Biochemist: A methionine sits in one of the target's strands, between a leucine and a proline. What protein is this, and what is set against it?

Structural biologist: It is a Clan AA aspartic protease from the TACK group, possibly just one domain, and the binder is a nanobody. All structures here are predicted, and every shift in binding is a computer model's judgment of them, not a measurement.

Biochemist: Here is the target: MLKLKIRVCKESRCAEVLGIANSGFIGEEPEILLPQNIVRFVLGEEFSTILVERVLADGSKILMPKSVEVLDVYAVAEDRVVGPVQSHAYVSSGGLTLLNDKLLSGLRISIIDPGEGLWCFRDELGLKVRKGY

And the starting nanobody, numbered straight along the chain with no antibody scheme: QVQLVESGGGLVQAGGSLRLSCAASGRTSSIFYMGWFRQAPGKERDIVAAIEIGVGSTYYADSVKGRFTISRDNAKNTVYLQMNSLKPEDTAVYYCNALVGGPGPYGWDMSWGQGTQVTVSS

Modelled complex:
Amino acid sequence: MLKLKIRVCKESRCAEVLGIANSGFIGEEPEILLPQNIVRFVLGEEFSTILVERVLADGSKILMPKSVEVLDVYAVAEDRVVGPVQSHAYVSSGGLTLLNDKLLSGLRISIIDPGEGLWCFRDELGLKVRKGY
Amino acid sequence: QVQLVESGGGLVQAGGSLRLSCAASGRTSSIFYMGWFRQAPGKERDIVAAIEIGVGSTYYADSVKGRFTISRDNAKNTVYLQMNSLKPEDTAVYYCNALVGGPGPYGWDMSWGQGTQVTVSS
């Protein structure tokens, strides 16, 4: 499992969380699944959502709450910060943060070994190996 | 846990109306939305309509927009589906559902009622 330090912001309100990469979370635009308390802090207590149909792995359908507003998302490493990528947030009732494929691509994340949590930024291929959390 | 009890299904001629009810009990404070899915013979269970408990935002499948209306009575923890201008294609078992916080996918669990049959004859 690869976990990355992620900063999510709206204007001056920012929070940092650990995001799971390569979770099978995919979409047509950059998206992030965030805990509801994080979304409330960054977007406001009464943030607006729409309900969006998604298909789960077993083929069943679910409606998921998705933020109307976008967040600025950054990848935070020990020596650099990459971003922002604008992303809508899906709301989780739990503590999980998931990064979809388009968000990872926008943050220029290259996954080297997902089982060992090894990764780098795209411009570091062949030069640096980072370990996730 | 959340328990859901539907009522109001039945047989109706095309062009007619029915009103479904779904009462929730148990840990109702953990419900994010309530709604209905339906399953026709030989088909998968599909979303029909839903309403968020907090802000009251609604969702309707395209096939029912303008004909079906979802509403709620907060005091009774009950949602209603008013089904107007019914068509034979609306024939299905209608399941009340609730999205609740839990250990399921994305931190959500779905609670289901037992289903109520709606049959629309020509």

How does the binder sit?

Structural biologist: Its CDR3 covers a largely hydrophobic patch around that methionine, target M64, while CDR1 and CDR2 meet target L51 and L63. In the framework, binder D46 forms a salt bridge with target K61. This is our initial working design, and each variant is compared with the working design of the moment.

Biochemist: What does F32M/Y106M do?

Structural biologist: It ranks far lower, with no reliable pose. In the working design, F32 in CDR1 rests on target P65, while Y106 in CDR3 lies among target L33, L56, M64 and L98. Flexible methionines may fill those spaces less well than flat rings, though neither change is tested alone.

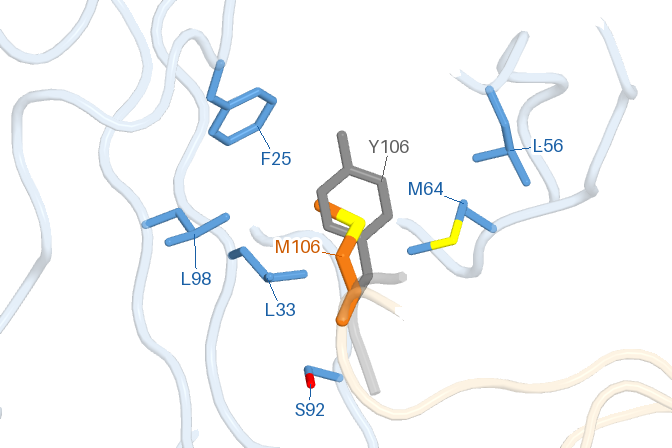
Y106M near target F25, L33, L56, M64, S92 and L98, with the old side chain gray, the new one orange and target residues blue. These views use one predicted model apiece and draw its polar contacts as dashes; the text goes by what most predictions agree on, which may be fewer bonds.

Biochemist: And Y33F/G107T?

Structural biologist: Far lower too, and the binder cannot be placed with confidence. Y33 in CDR1 lies against target L51 and L63 and hydrogen-bonds to the L63 backbone, which a phenylalanine side chain cannot do. G107 in CDR3 bonds through its backbone to target S93, where a branched threonine might crowd the loop.

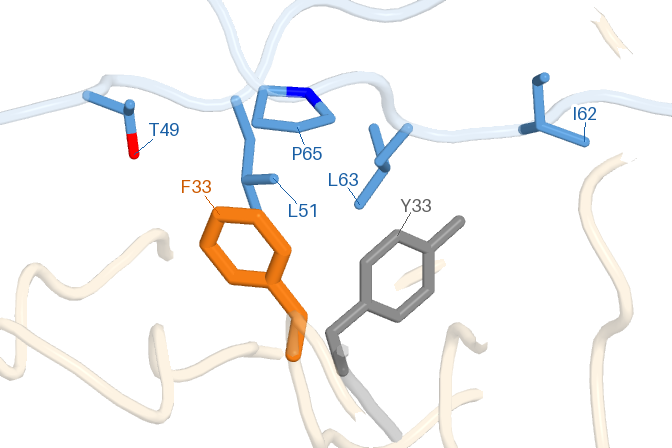
Y33F beside target T49, L51, I62, L63 and P65.

Biochemist: What about P105Y/Y106F, neighbors in CDR3?

Structural biologist: That ranks higher and becomes the working design. P105 touches only target L56, whereas Y105 adds I62, M64 and a hydrogen bond to R54. F106 gives up target L56 for F25, keeping L33, M64, L98 and its backbone bond to S92. Binder W108 also gains target M64. The rings seem to cover the hydrophobic patch more fully, but the credit belongs to the pair.

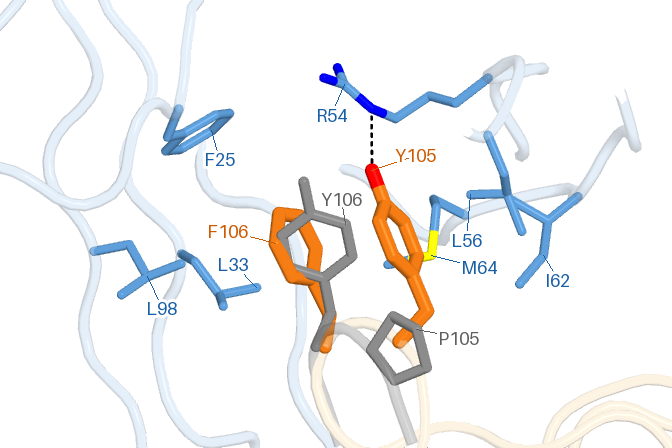
P105Y/Y106F among target F25, L33, R54, L56, I62, M64 and L98.

Biochemist: How does Y59E/G107R fare?

Structural biologist: It falls far down the ranking and has no dependable pose. Y59 in CDR2 leans on target L51 and L63 and hydrogen-bonds to E53. Glutamate would put a negative charge beside that acid, plausibly repelling it, and arginine adds considerable bulk at binder position 107. Either could be responsible.

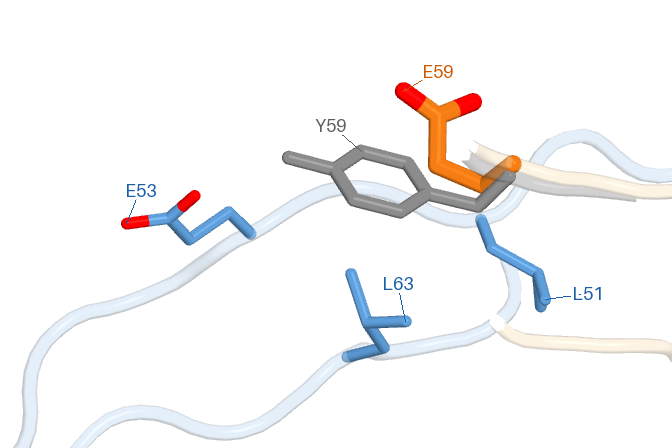
Y59E, laid onto the earlier design's pose, with target L51, E53 and L63.

Biochemist: Where does F32W/Y59F land?

Structural biologist: Higher, so both changes are carried forward. The larger ring of W32 keeps target P65 and extends to Q36 and V91. F59 loses the hydrogen bond to target E53 but stays against L51 and L63, and binder E52 picks up contact with L51. Broader packing may outweigh the lost bond, although this variant cannot separate the changes.

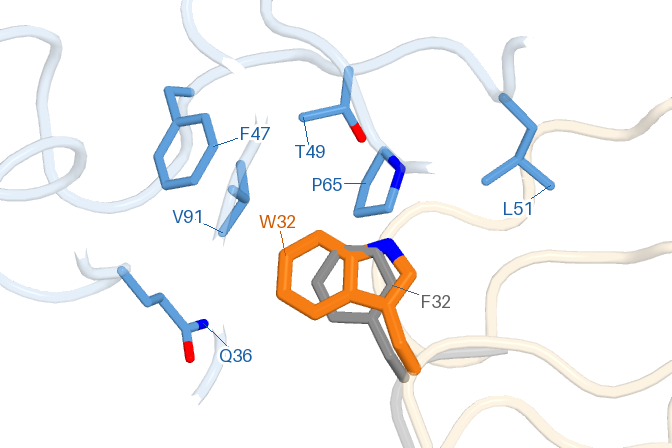
F32W with target Q36, F47, T49, L51, P65 and V91.

Biochemist: What happens with G102S alone, in CDR3?

Structural biologist: The variant ranks far lower. G102 only grazes target S93, and serine actually gains a backbone hydrogen bond to it. Elsewhere, however, binder W32 loses target Q36, and binder I47 loses target E53 and K61. Perhaps glycine permits a loop shape that seats the whole nanobody better.

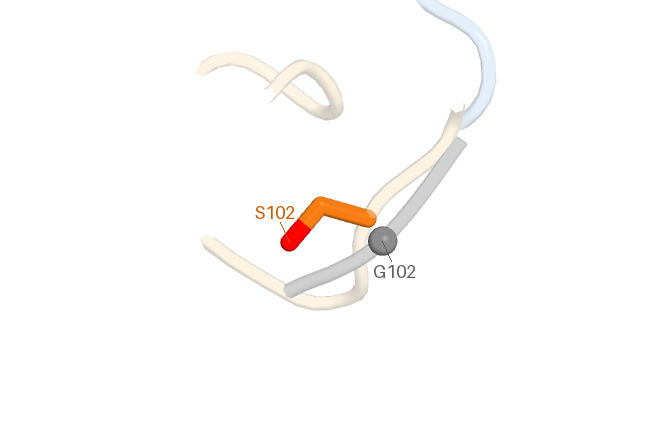
G102S, with no target residue close enough to be drawn.

Biochemist: And W32N/Y105L?

Structural biologist: That pair ranks well below the working design, a large drop. N32 merely brushes target L51 and P65, where tryptophan spans Q36, P65 and V91. L105 keeps only target L56, giving up I62, M64 and the bond to R54. Both smaller side chains cover less surface, which probably explains the result.

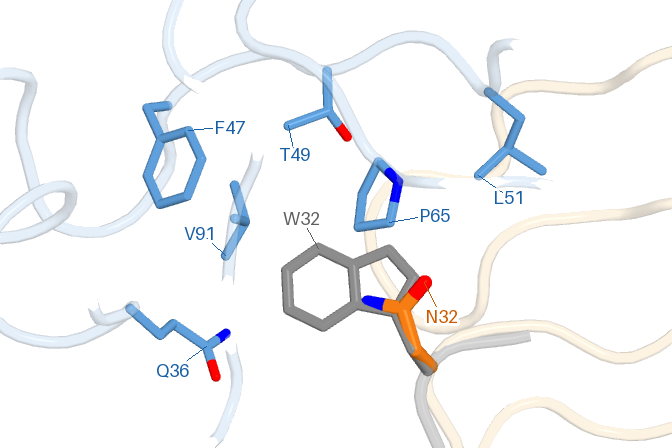
W32N with target Q36, F47, T49, L51, P65 and V91.

Biochemist: What comes of Y33I/E52L?

Structural biologist: A far lower rank, and no trustworthy pose. Isoleucine cannot make Y33's bond to the target L63 backbone. E52 in CDR2 touches target L51 and hydrogen-bonds to T49, a bond leucine cannot supply either. Even beside target leucines, extra hydrophobicity does not appear to make up for these polar links.

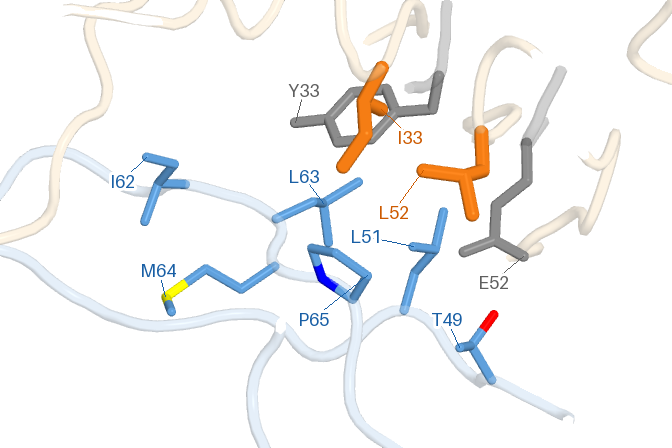
Y33I/E52L near target T49, L51, I62, L63, M64 and P65.

Biochemist: How about G101L/W108N in CDR3?

Structural biologist: It ranks far lower, and the model settles on no convincing arrangement. W108 spreads across target M64, P65, V91, S92 and S93 and hydrogen-bonds to the V91 backbone. Asparagine can donate a bond but could hardly cover that area. G101 only skims target S93, yet leucine there might disturb the loop.

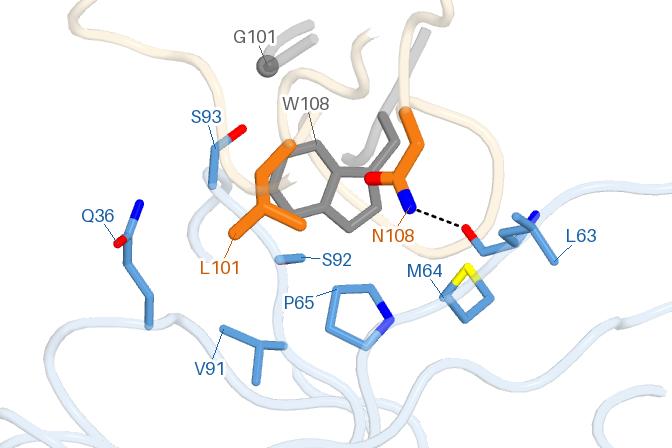
G101L/W108N with target Q36, L63, M64, P65, V91, S92 and S93.

Biochemist: What does I53W/F106G give?

Structural biologist: Another far lower ranking. Binder position 53, in CDR2, has no steady target contact with either side chain. G106 makes backbone bonds to target S92 and S93, but the ring's contacts with F25, L33, M64 and L98 vanish. Binder Y33 also loses its bond to target L63, and binder I47 leaves target E53 and K61. The emptied hydrophobic patch is the likelier cause, though I53W may contribute.

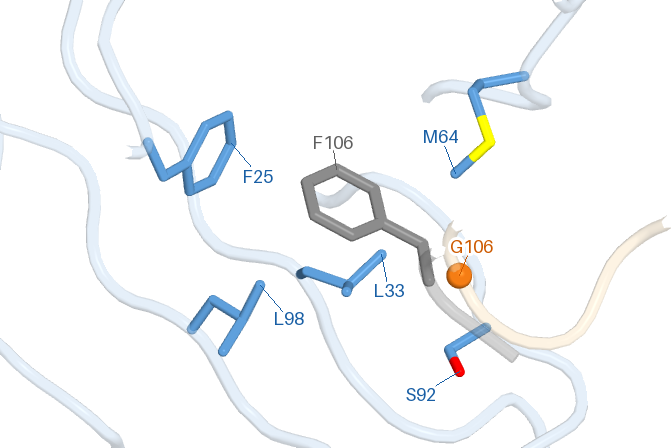
F106G with target F25, L33, M64, S92 and L98.

Biochemist: And Y33F by itself?

Structural biologist: Removing that one hydroxyl ranks far lower. F33 keeps target L51 but loses both the contact with L63 and the bond to its backbone. The interface rearranges: binder F37 and L99 meet target L63, and binder E44 pairs with target K61. Meanwhile binder I47 loses target E53 and K61, and binder E52 loses target L51. I infer that the hydroxyl helps hold the binder in register.

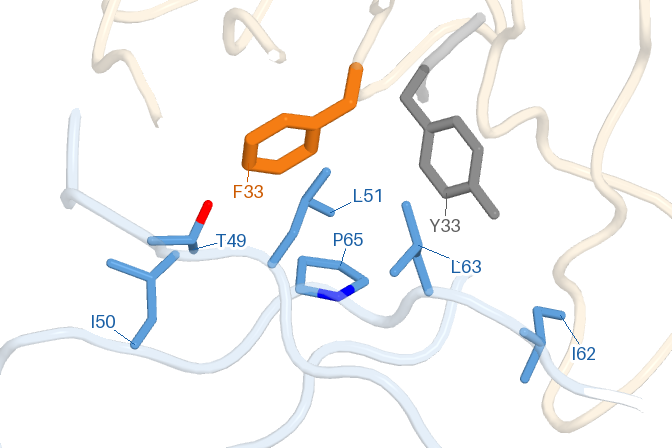
Y33F beside target T49, I50, L51, I62, L63 and P65.

Biochemist: How does L99W/M110W rank?

Structural biologist: Far lower, without a credible pose. These CDR3 residues both rest against target I62 in the working design. Two tryptophans may simply be too much bulk around one isoleucine.

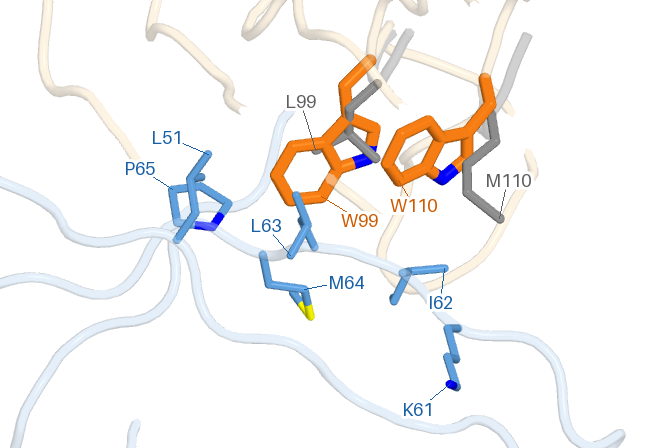
L99W/M110W near target L51, K61, I62, L63, M64 and P65.

Biochemist: What about Y33W/S57K?

Structural biologist: It also ranks far lower. W33 preserves the contacts with target L51 and L63, including the backbone bond. In CDR2, S57 hardly reaches target T49, whereas K57 bonds to its backbone. Those local contacts don't explain the drop. Binder I47 does lose target E53 and K61, and binder F59 loses target L51, so the larger residues may shift the binder.

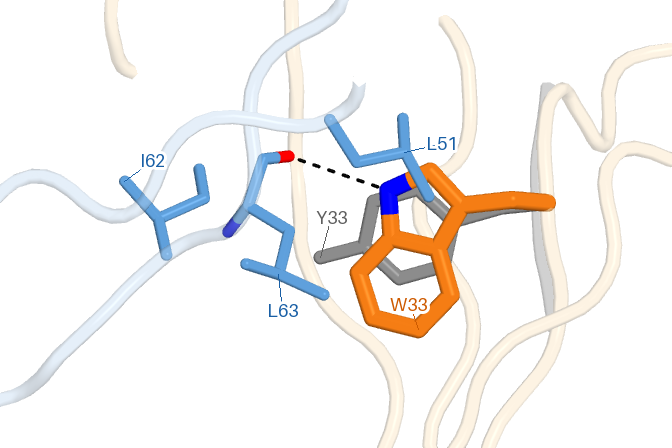
Y33W with target L51, I62 and L63.

Biochemist: And L99G/F106L?

Structural biologist: The rank is far lower and the placement uncertain. Glycine removes the side chain that meets target I62. Leucine at binder position 106 remains hydrophobic, but may be too small to bridge target F25, L33, M64 and L98 as the ring does. The two effects can't be told apart.

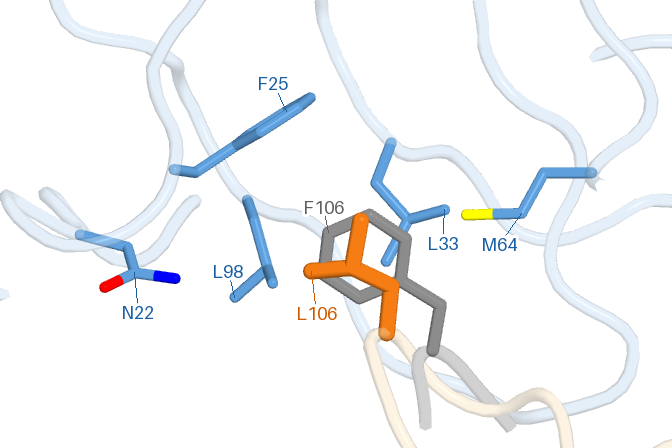
F106L with target N22, F25, L33, M64 and L98.

Biochemist: What is the verdict on E52S/L99V?

Structural biologist: Far lower, again with no firm pose. Both side chains get shorter. Serine may not reach target T49 and L51 as glutamate does, and valine may fall short of target I62.

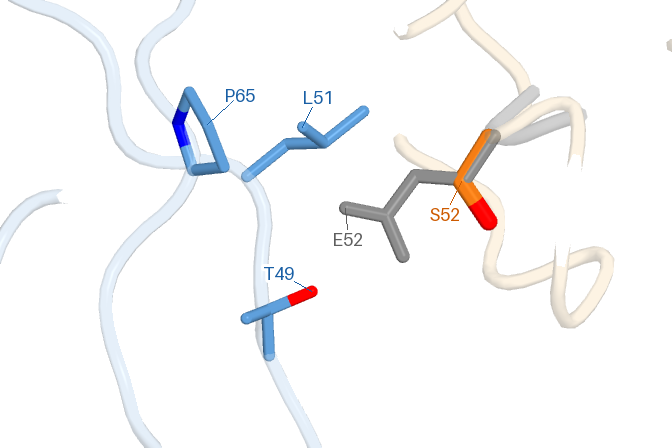
E52S, laid onto the earlier design's pose, with target T49, L51 and P65.

Biochemist: How does W32F/M110L do?

Structural biologist: It ranks lower, though less drastically. Returning to phenylalanine at binder position 32 keeps target P65 but surrenders Q36 and V91. L110 touches target I62 just as methionine does, so the smaller ring looks the likelier cause.

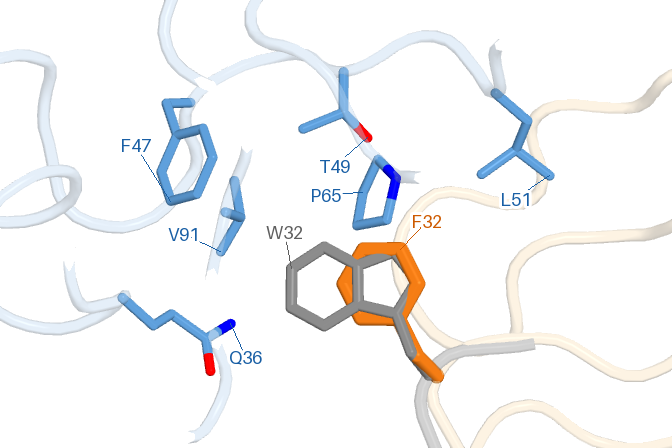
W32F with target Q36, F47, T49, L51, P65 and V91.

Biochemist: And M110L on its own?

Structural biologist: That ranks higher and becomes the working design. Leucine keeps the contact with target I62, and binder F106 gains target Y90. The branched, less flexible side chain may settle CDR3 more snugly. Since this differs from the previous variant only at position 32, it also shows that the model prefers tryptophan there to phenylalanine.

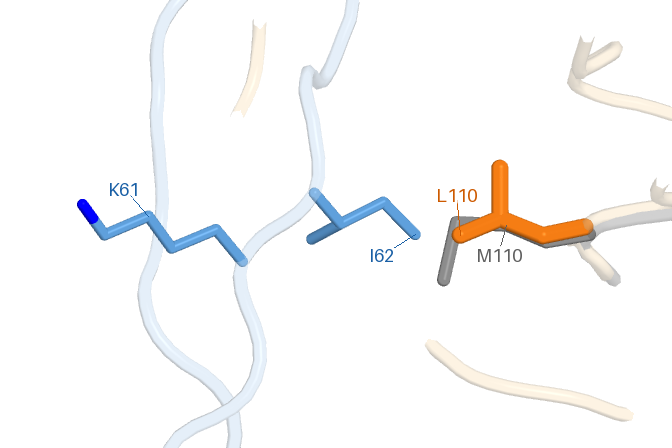
M110L beside target K61 and I62.

Biochemist: Which design is best overall?

Structural biologist: The one carrying F32W/Y59F/P105Y/Y106F/M110L. It ranks far higher than the start and has a confidently predicted interface, though whether it really binds is unknown.

Its sequence is: QVQLVESGGGLVQAGGSLRLSCAASGRTSSIWYMGWFRQAPGKERDIVAAIEIGVGSTFYADSVKGRFTISRDNAKNTVYLQMNSLKPEDTAVYYCNALVGGPGYFGWDLSWGQGTQVTVSS

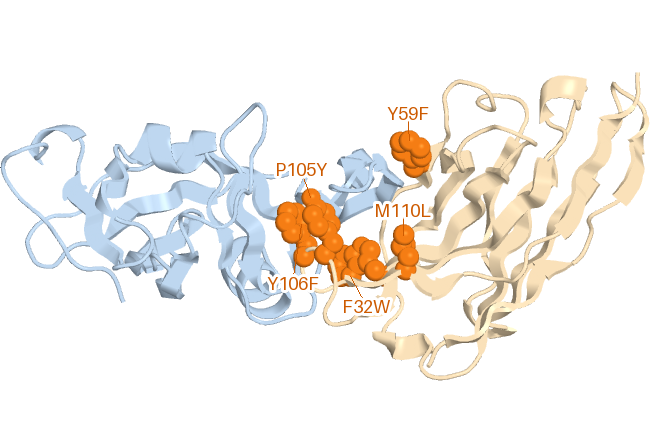
The whole final complex, with the target pale blue, the binder pale orange and side chains that differ from the start as orange spheres.

Biochemist: So what does this target want from a binder?

Structural biologist: The predictions favor aromatic rings around target M64. Binder Y105 covers target L56, I62 and M64 while bonding to R54. Binder F106 fills the patch lined by target F25, L33, Y90 and L98, and binder W108 lies over target P65 and V91, bonding to the V91 backbone. Binder position 32 does best with tryptophan, which in the final model reaches target Q36, F47, T49, P65 and V91.

They also favor leucines at binder positions 99 and 110 against target I62, and an uncharged ring at 59 against target L63. The polar links to keep are binder Y33 to the target L63 backbone, binder E52 to target T49, and binder D46 to target K61, although that salt bridge is never tested directly.

Biochemist: And what should be avoided?

Structural biologist: The clearest predicted penalties come from removing the Y33 hydroxyl, putting serine in place of G102, and shrinking W32. Paired changes also argue, less directly, against losing the CDR3 rings, shortening E52 or L99, adding bulk at G101 or G107, placing an acid beside target E53, or crowding target I62. In these models, a new hydrogen bond is no bargain when packing elsewhere is lost.